A tyrosine, flanked along its strand by a leucine and a phenylalanine, was the landmark of our site. It belonged to a six-bladed beta-propeller from Candidatus Marinimicrobia, possibly one domain of a larger protein, and the binder was a nanobody. Every structure and outcome here was a model prediction, and experiments might tell a different story.

The target sequence: METDSTGKIFVLDGLNRKVKIFSPELAFLSSFGTYDRTPGSFGFPKGITVSRDGFIFVSDAAFGNIQIFTQQGALLYFFGQTGWEQGEFILPTALSFDNEDRLYVVDQYNNRIQVFQYYAQP

The starting nanobody: QVQLQESGGGLVQAGGSLRLSCAASAAISTLHMMGWYRQAPGKERAAAAAATRGGRTAAADSVKGRFTISRDNAKNTVYLQMNSLKPEDTAVYYCAADRGLRLYYDYWGQGTQVTVSS

Predicted starting complex, target first:
Amino acid sequence: METDSTGKIFVLDGLNRKVKIFSPELAFLSSFGTYDRTPGSFGFPKGITVSRDGFIFVSDAAFGNIQIFTQQGALLYFFGQTGWEQGEFILPTALSFDNEDRLYVVDQYNNRIQVFQYYAQP
Amino acid sequence: QVQLQESGGGLVQAGGSLRLSCAASAAISTLHMMGWYRQAPGKERAAAAAATRGGRTAAADSVKGRFTISRDNAKNTVYLQMNSLKPEDTAVYYCAADRGLRLYYDYWGQGTQVTVSS
Repeated sequence: METDSTGKIFVLDGLNRKVKIFSPELAFLSSFGTYDRTPGSFGFPKGITVSRDGFIFVSDAAFGNIQIFTQQGALLYFFGQTGWEQGEFILPTALSFDNEDRLYVVDQYNNRIQVFQYYAQP
Repeated sequence: QVQLQESGGGLVQAGGSLRLSCAASAAISTLHMMGWYRQAPGKERAAAAAATRGGRTAAADSVKGRFTISRDNAKNTVYLQMNSLKPEDTAVYYCAADRGLRLYYDYWGQGTQVTVSS
């Protein structure tokens, strides 16, 4: 699970293809996500993190991608496809930001970590 | 710098179709991600559909099965075919492009209004 700057808690329920959002007091606030066989929805979501500016990043092993959403569940951006080139993934799992907005992605079956610079929107 | 010009917006009745075009000033084969974004009044801007240079596409849940994105490298143009339009599809539609894997679109068009009447 991950938190944003206001202390909201973000949980990836991979089996139900949902991101669930809770208050700092653990009250349920909302959820988003649906299963589909195409990108834009969740196929096999594996990892979640939240950017400093409050956007939700989800890795999806079925699509080999990272998808970025608002907290209301609107898709903002996605990147990647299944593969071994830079910016492609085979079983992307854990996601994490450092203090300089660098996104670290565990690219499990490529035996590597890929790093991407996130440029927060003004 | 890459300039993006949208066209094809307008007024259409519910159930109708429109095809949006986005012409780029540089070869789109050099761009990584291109996509169509929309912003309805009072709403956040969100992706409708996007395509990578390699031909992978994504579409928002609300438009799956109705909107199709395509890229034509020879014409330096990306298209959004919008079928079975609904009043909730009313928005300003923006073309966007990304030069690389920066998690950020570098270039945006001016937007084209799509209005779907009931």

Residues were numbered sequentially along each chain, with no antibody scheme.

## Candidate 1: H32N

We began with H32N in CDR1. The starting design had no reliable pose, so its His32 had no contacts to describe. Predicted affinity fell, and the start remained the running best. The mutant could not be placed confidently either, leaving the loss unexplained.

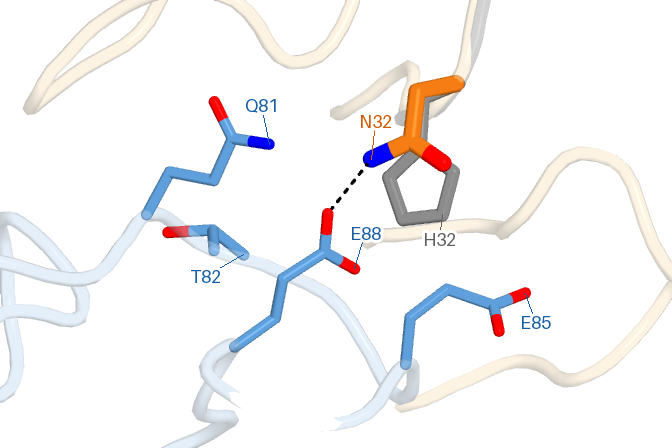
H32N near target Gln81, Thr82 and Glu85, with the old binder laid onto the new pose, the old side chain gray, the new one orange and target residues blue. Each close-up shows one of several predicted models, with close polar atoms joined by dashes; some don't hold up in repeat predictions, and the text doesn't count them.

## Candidate 2: Y104R

Y104R replaced a CDR3 tyrosine, likewise without known partners. It came out ahead in the prediction and became the running best. A credible pose emerged, with Arg104 lying against target Tyr119 and hydrogen-bonding to the backbone of target Ala120. Arginine's reach and hydrogen-bond donors probably suited this terminal stretch.

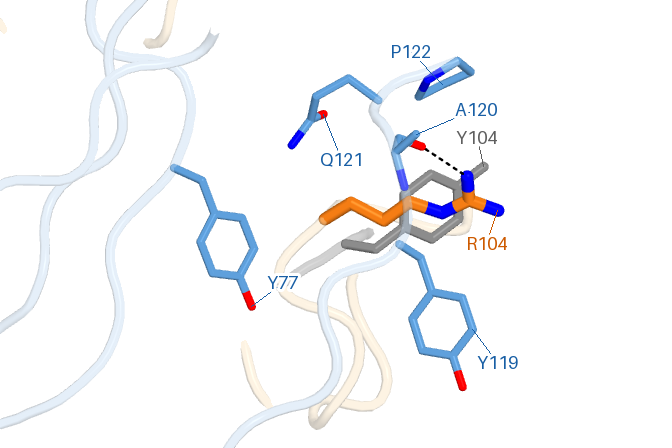
Y104R beside target Tyr119, Ala120 and Gln121.

## Candidate 3: R56S

In CDR2, R56S shortened an arginine that rested on target Gln81. Predicted affinity held steady, and the mutation was set aside. Serine only grazed target Phe78, Gly80 and Gln81, suggesting that the arginine's contact had been worth little.

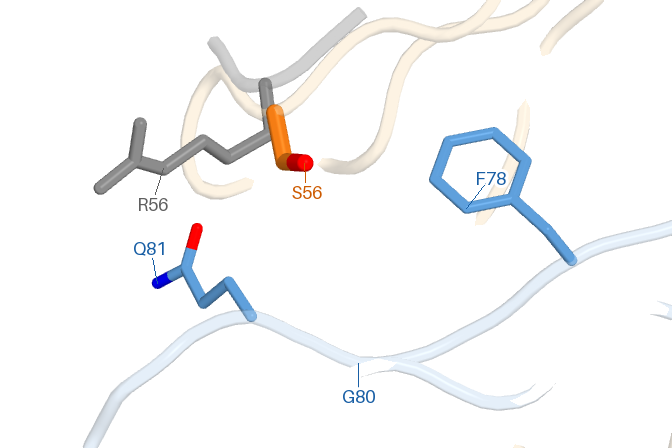
R56S with target Phe78, Gly80 and Gln81.

## Candidate 4: A58L and L103A

This candidate paired A58L in CDR2 with L103A in CDR3. Ala58 had touched target Pro39 and Phe78, while binder Leu103 had nestled against target Phe79, Phe116 and Tyr118, its backbone bonded to Gln121. The predicted loss was large, and no dependable pose survived. Stripping the leucine from its aromatic neighbors was a plausible cause, though crowding at position 58 could also have contributed.

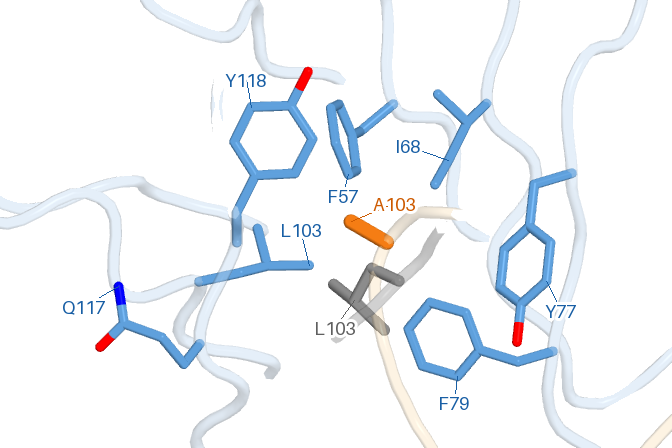
L103A among target Tyr77, Phe79 and Tyr118.

## Candidate 5: R102I

R102I altered a CDR3 arginine that lay on target Tyr119 and shared a backbone-to-backbone hydrogen bond with it. Predicted affinity fell sharply, and the pose became uncertain. Isoleucine could in principle make the same backbone bond, so its short, branched side chain may have been a poor substitute against the ring.

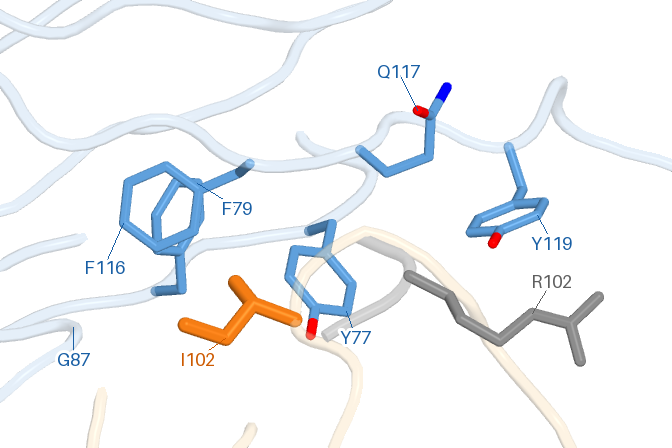
R102I, laid onto the earlier design's pose, near target Phe116, Gln117 and Tyr119.

## Candidate 6: M33Q and R56S

Next, M33Q in CDR1 accompanied R56S. Met33 had contacted target Phe78, and Arg56 target Gln81. The pair was predicted to stabilize the complex, and both entered the running best. Gln33 packed against target Tyr77 and Phe78 and hydrogen-bonded to the latter's backbone, while Ser56 also met Phe78. Because R56S alone had been neutral, the glutamine, with an amide that methionine lacks, probably supplied the gain.

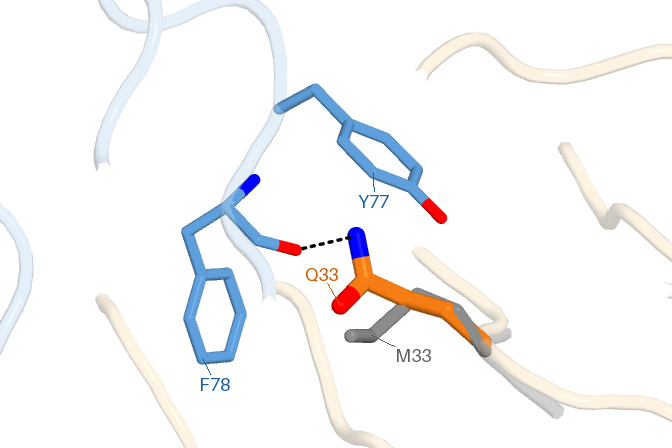
M33Q beside target Tyr77 and Phe78.

## Candidate 7: S56I and D98F

S56I changed the serine touching target Phe78, and D98F changed a CDR3 aspartate that both packed against and hydrogen-bonded to target Tyr77. This candidate came out far behind in the prediction, with no trustworthy pose. Phenylalanine could not replace the aspartate's hydrogen bond, a likely cost, but neither mutation was tested alone.

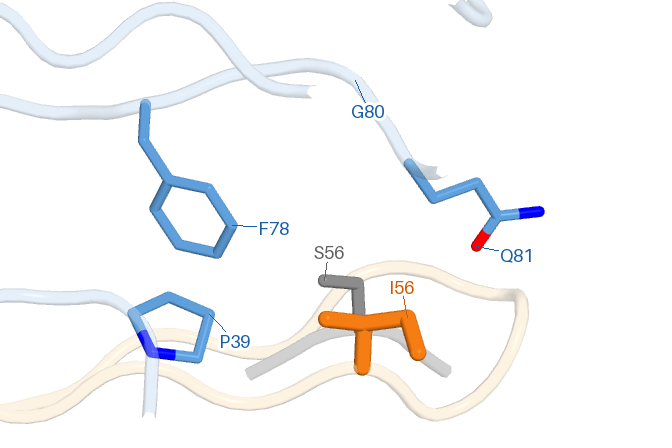
S56I with target Pro39, Phe78 and Gln81.

## Candidate 8: A58P and L103M

A58P and L103M revisited the alanine on target Pro39 and Phe78 and the leucine on target Phe79, Phe116 and Tyr118. A predicted loss followed. Pro58 kept the alanine's partners, and Met103 added the target's Tyr77 and Leu103. However, binder Ala59 and Lys64 lost hydrogen bonds to the target backbone at Pro39 and Thr38, respectively, and Gln33 slipped off target Tyr77. Proline may have distorted its neighborhood, although methionine's share remained unknown.

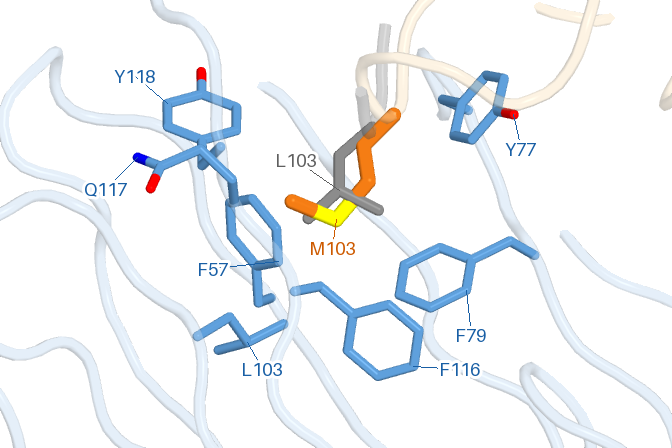
L103M among target Tyr77, Phe79, Leu103, Phe116 and Tyr118.

## Candidate 9: G100E

G100E gave a side chain to a CDR3 glycine with no lasting target contact. Predicted affinity rose, and the mutation was kept. Glu100 found no steady partner either, but binder Leu101 gained target Phe79, and binder Leu103 traded target Phe116 for Tyr77. Replacing a flexible glycine perhaps reshaped the loop.

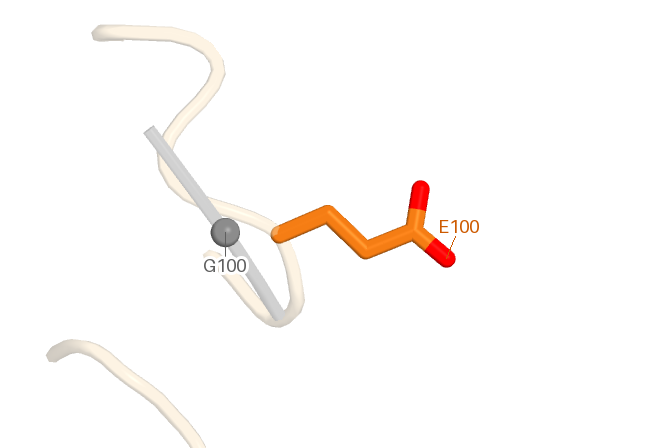
G100E, with no target residue close enough to draw.

## Candidate 10: A58G

A58G removed the methyl group that sat against target Pro39 and Phe78. The prediction was essentially unchanged, so alanine stayed. Glycine merely brushed those residues, and binder Gln33 lost its packing with Phe78. Apparently these contacts contributed only modestly.

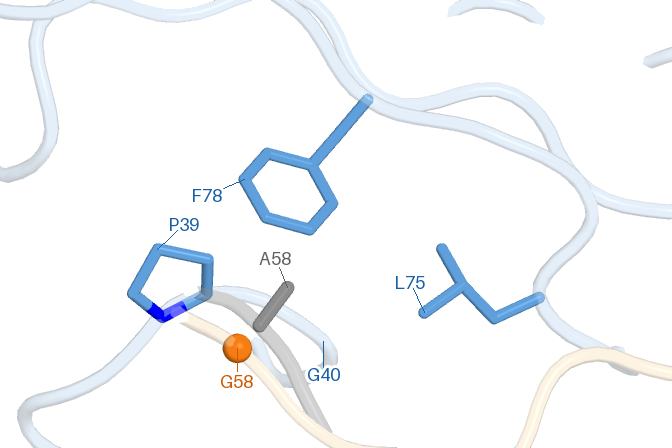
A58G near target Pro39 and Phe78.

## Candidate 11: L103E

With L103E, a charge replaced the leucine that now lay against target Tyr77, Phe79 and Tyr118 and bonded through its backbone to Gln121. The mutation was predicted to destabilize the complex severely, and the binder could no longer be placed with confidence. Burying a carboxylate among those rings would probably cost hydration with little in return.

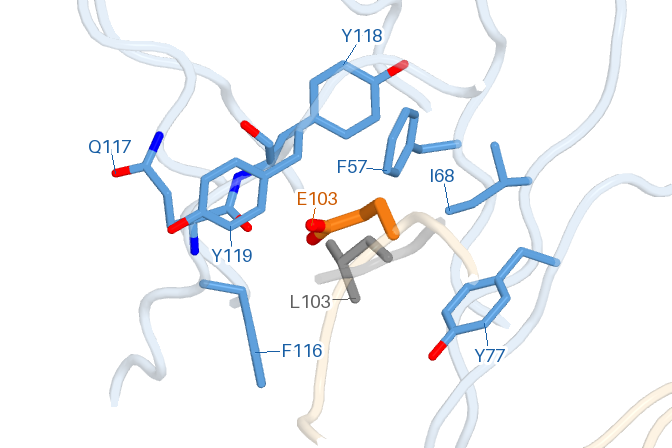
L103E among target Phe57, Tyr77, Phe116 and Tyr118.

## Candidate 12: L103F

L103F put a ring in place of the same leucine, amid target Tyr77, Phe79 and Tyr118. Predicted affinity stayed about level, and leucine was retained. Phe103 reached further, to target Ile68, Phe116 and Gln117. Meanwhile, binder Glu44 lost its hold on target Thr70, and Arg104 shifted from packing against target Tyr119 to Gln121. The pocket seemed to accept the bulk, with losses elsewhere offsetting the added packing.

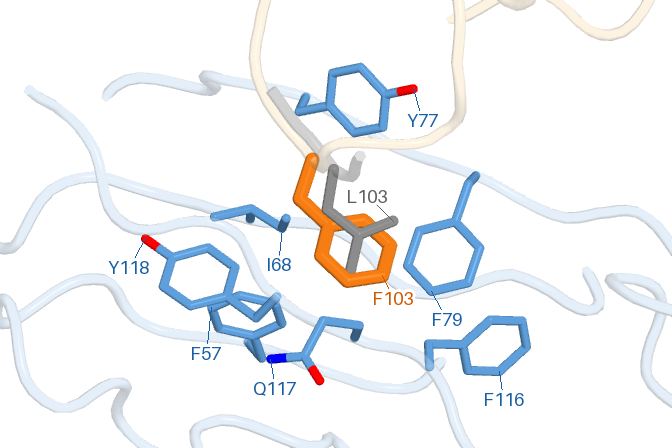
L103F among target Ile68, Tyr77, Phe79, Phe116 and Tyr118.

## Candidate 13: A51Q

Back in CDR2, A51Q enlarged an alanine that only skimmed target Phe78. A predicted gain made this the running best. Gln51 had no persistent contact with the target, so the interface offered no explanation.

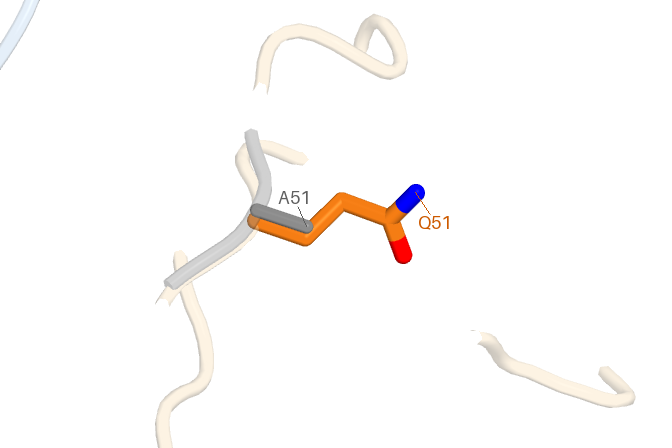
A51Q, with no target residue near enough to show.

## Candidate 14: Y105I

Y105I exchanged a CDR3 tyrosine that leaned on target Tyr77. It came out ahead in the prediction and was carried forward. Ile105 made only glancing contact with target Leu76 and Tyr77. Binder Arg104 gave up packing on target Tyr119 for a hydrogen bond to its backbone, and binder Leu101 left target Phe79 and Phe116. The smaller side chain may have let the loop settle differently.

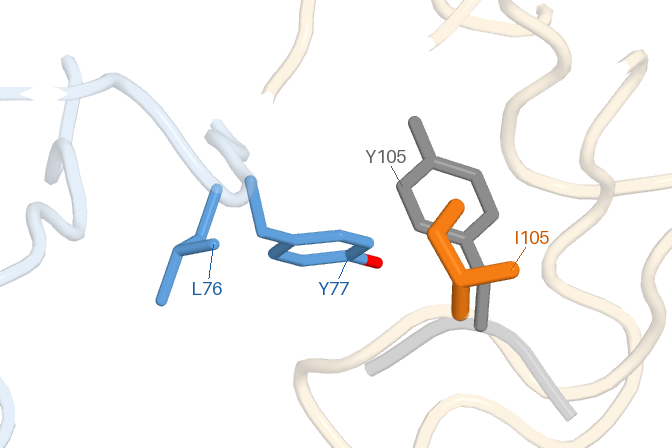
Y105I beside target Leu76 and Tyr77.

## Candidate 15: L103I

L103I swapped the leucine on target Tyr77, Phe79 and Tyr118 for its isomer. Predicted affinity fell, and the running best stood. Yet Ile103 added the target's Phe57, Leu103 and Phe116, along with backbone bonds to Gln117 and Tyr119. Binder Leu101 and Arg104 reverted to their earlier packing, and Arg104 lost its bond to the Tyr119 backbone. Branching near the backbone may have favored a less suitable loop shape, despite the richer contacts.

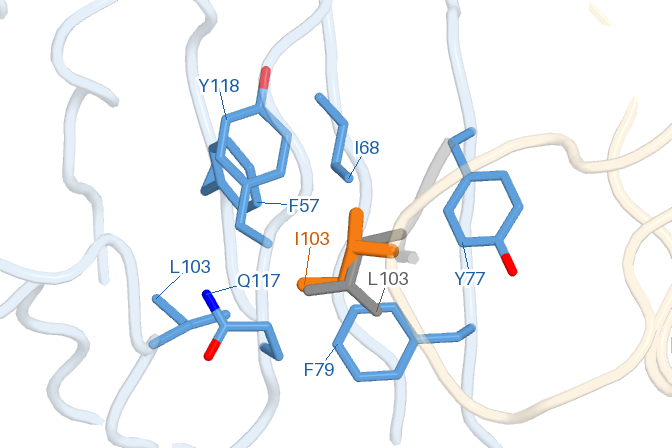
L103I among target Phe57, Tyr77, Phe79, Leu103 and Tyr118.

## Candidate 16: Q33Y and A58L

Q33Y replaced the glutamine that touched target Tyr77 and Phe78 and bonded to the Phe78 backbone, while A58L enlarged the alanine on target Pro39 and Phe78. The pair came out behind in the prediction and was dropped. Tyr33 preserved the packing but lost the hydrogen bond, and Leu58 extended to target Gly40 and Leu75. The missing bond was a reasonable suspect, though the two effects could not be separated.

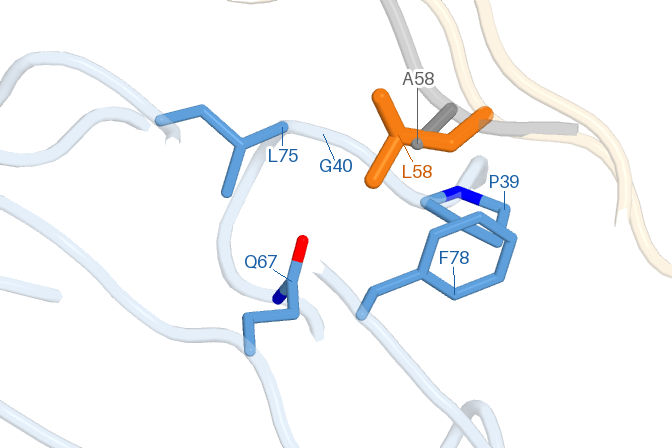
A58L with target Pro39, Gly40, Leu75 and Phe78.

## What the predictions favored

The overall best was candidate 14, carrying M33Q, A51Q, R56S, G100E, Y104R and Y105I. It had a confidently modelled interface and stood far ahead of the start in predicted affinity.

Its sequence: QVQLQESGGGLVQAGGSLRLSCAASAAISTLHQMGWYRQAPGKERAAAAAQTRGGSTAAADSVKGRFTISRDNAKNTVYLQMNSLKPEDTAVYYCAADRELRLRIDYWGQGTQVTVSS

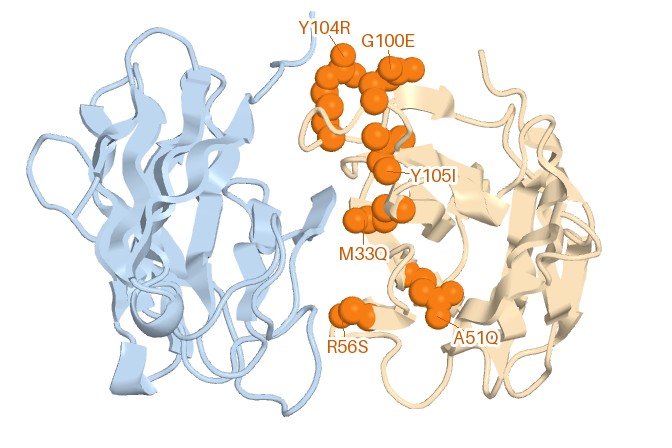
The final complex, with the target pale blue, the binder pale orange and side chains that differ from the start as orange spheres.

The predictions favored a binder that combined packing on the target's aromatic rings with hydrogen bonds to the backbone beside them. Binder position 103 needed a sizable hydrophobic side chain against target Tyr77, Phe79 and Tyr118, with leucine and phenylalanine about equal. Arginines at 102 and 104 suited the stretch around target Tyr119. Gln33 reached the backbone of target Phe78, Asp98 bonded to target Tyr77, and a small residue sufficed at 58. Glu100, Gln51 and Ile105 were favored despite little direct contact.

Other positions supported the modelled interface but were never varied. Binder Tyr37, Ala47 and Ala59 bonded to the target backbone at Leu76, Leu75 and Pro39, respectively. Binder Glu44 and Asp61 engaged target hydroxyl-bearing residues, and Lys64 formed a salt bridge with target Asp36.

The predictions argued against glutamate at 103 and isoleucine at 102 or 103. Less certainly, since these came in paired mutations, they disfavored alanine at 103, leucine or proline at 58, and aromatic replacements for Gln33 or Asp98. Extra contacts alone were no guarantee of a predicted gain.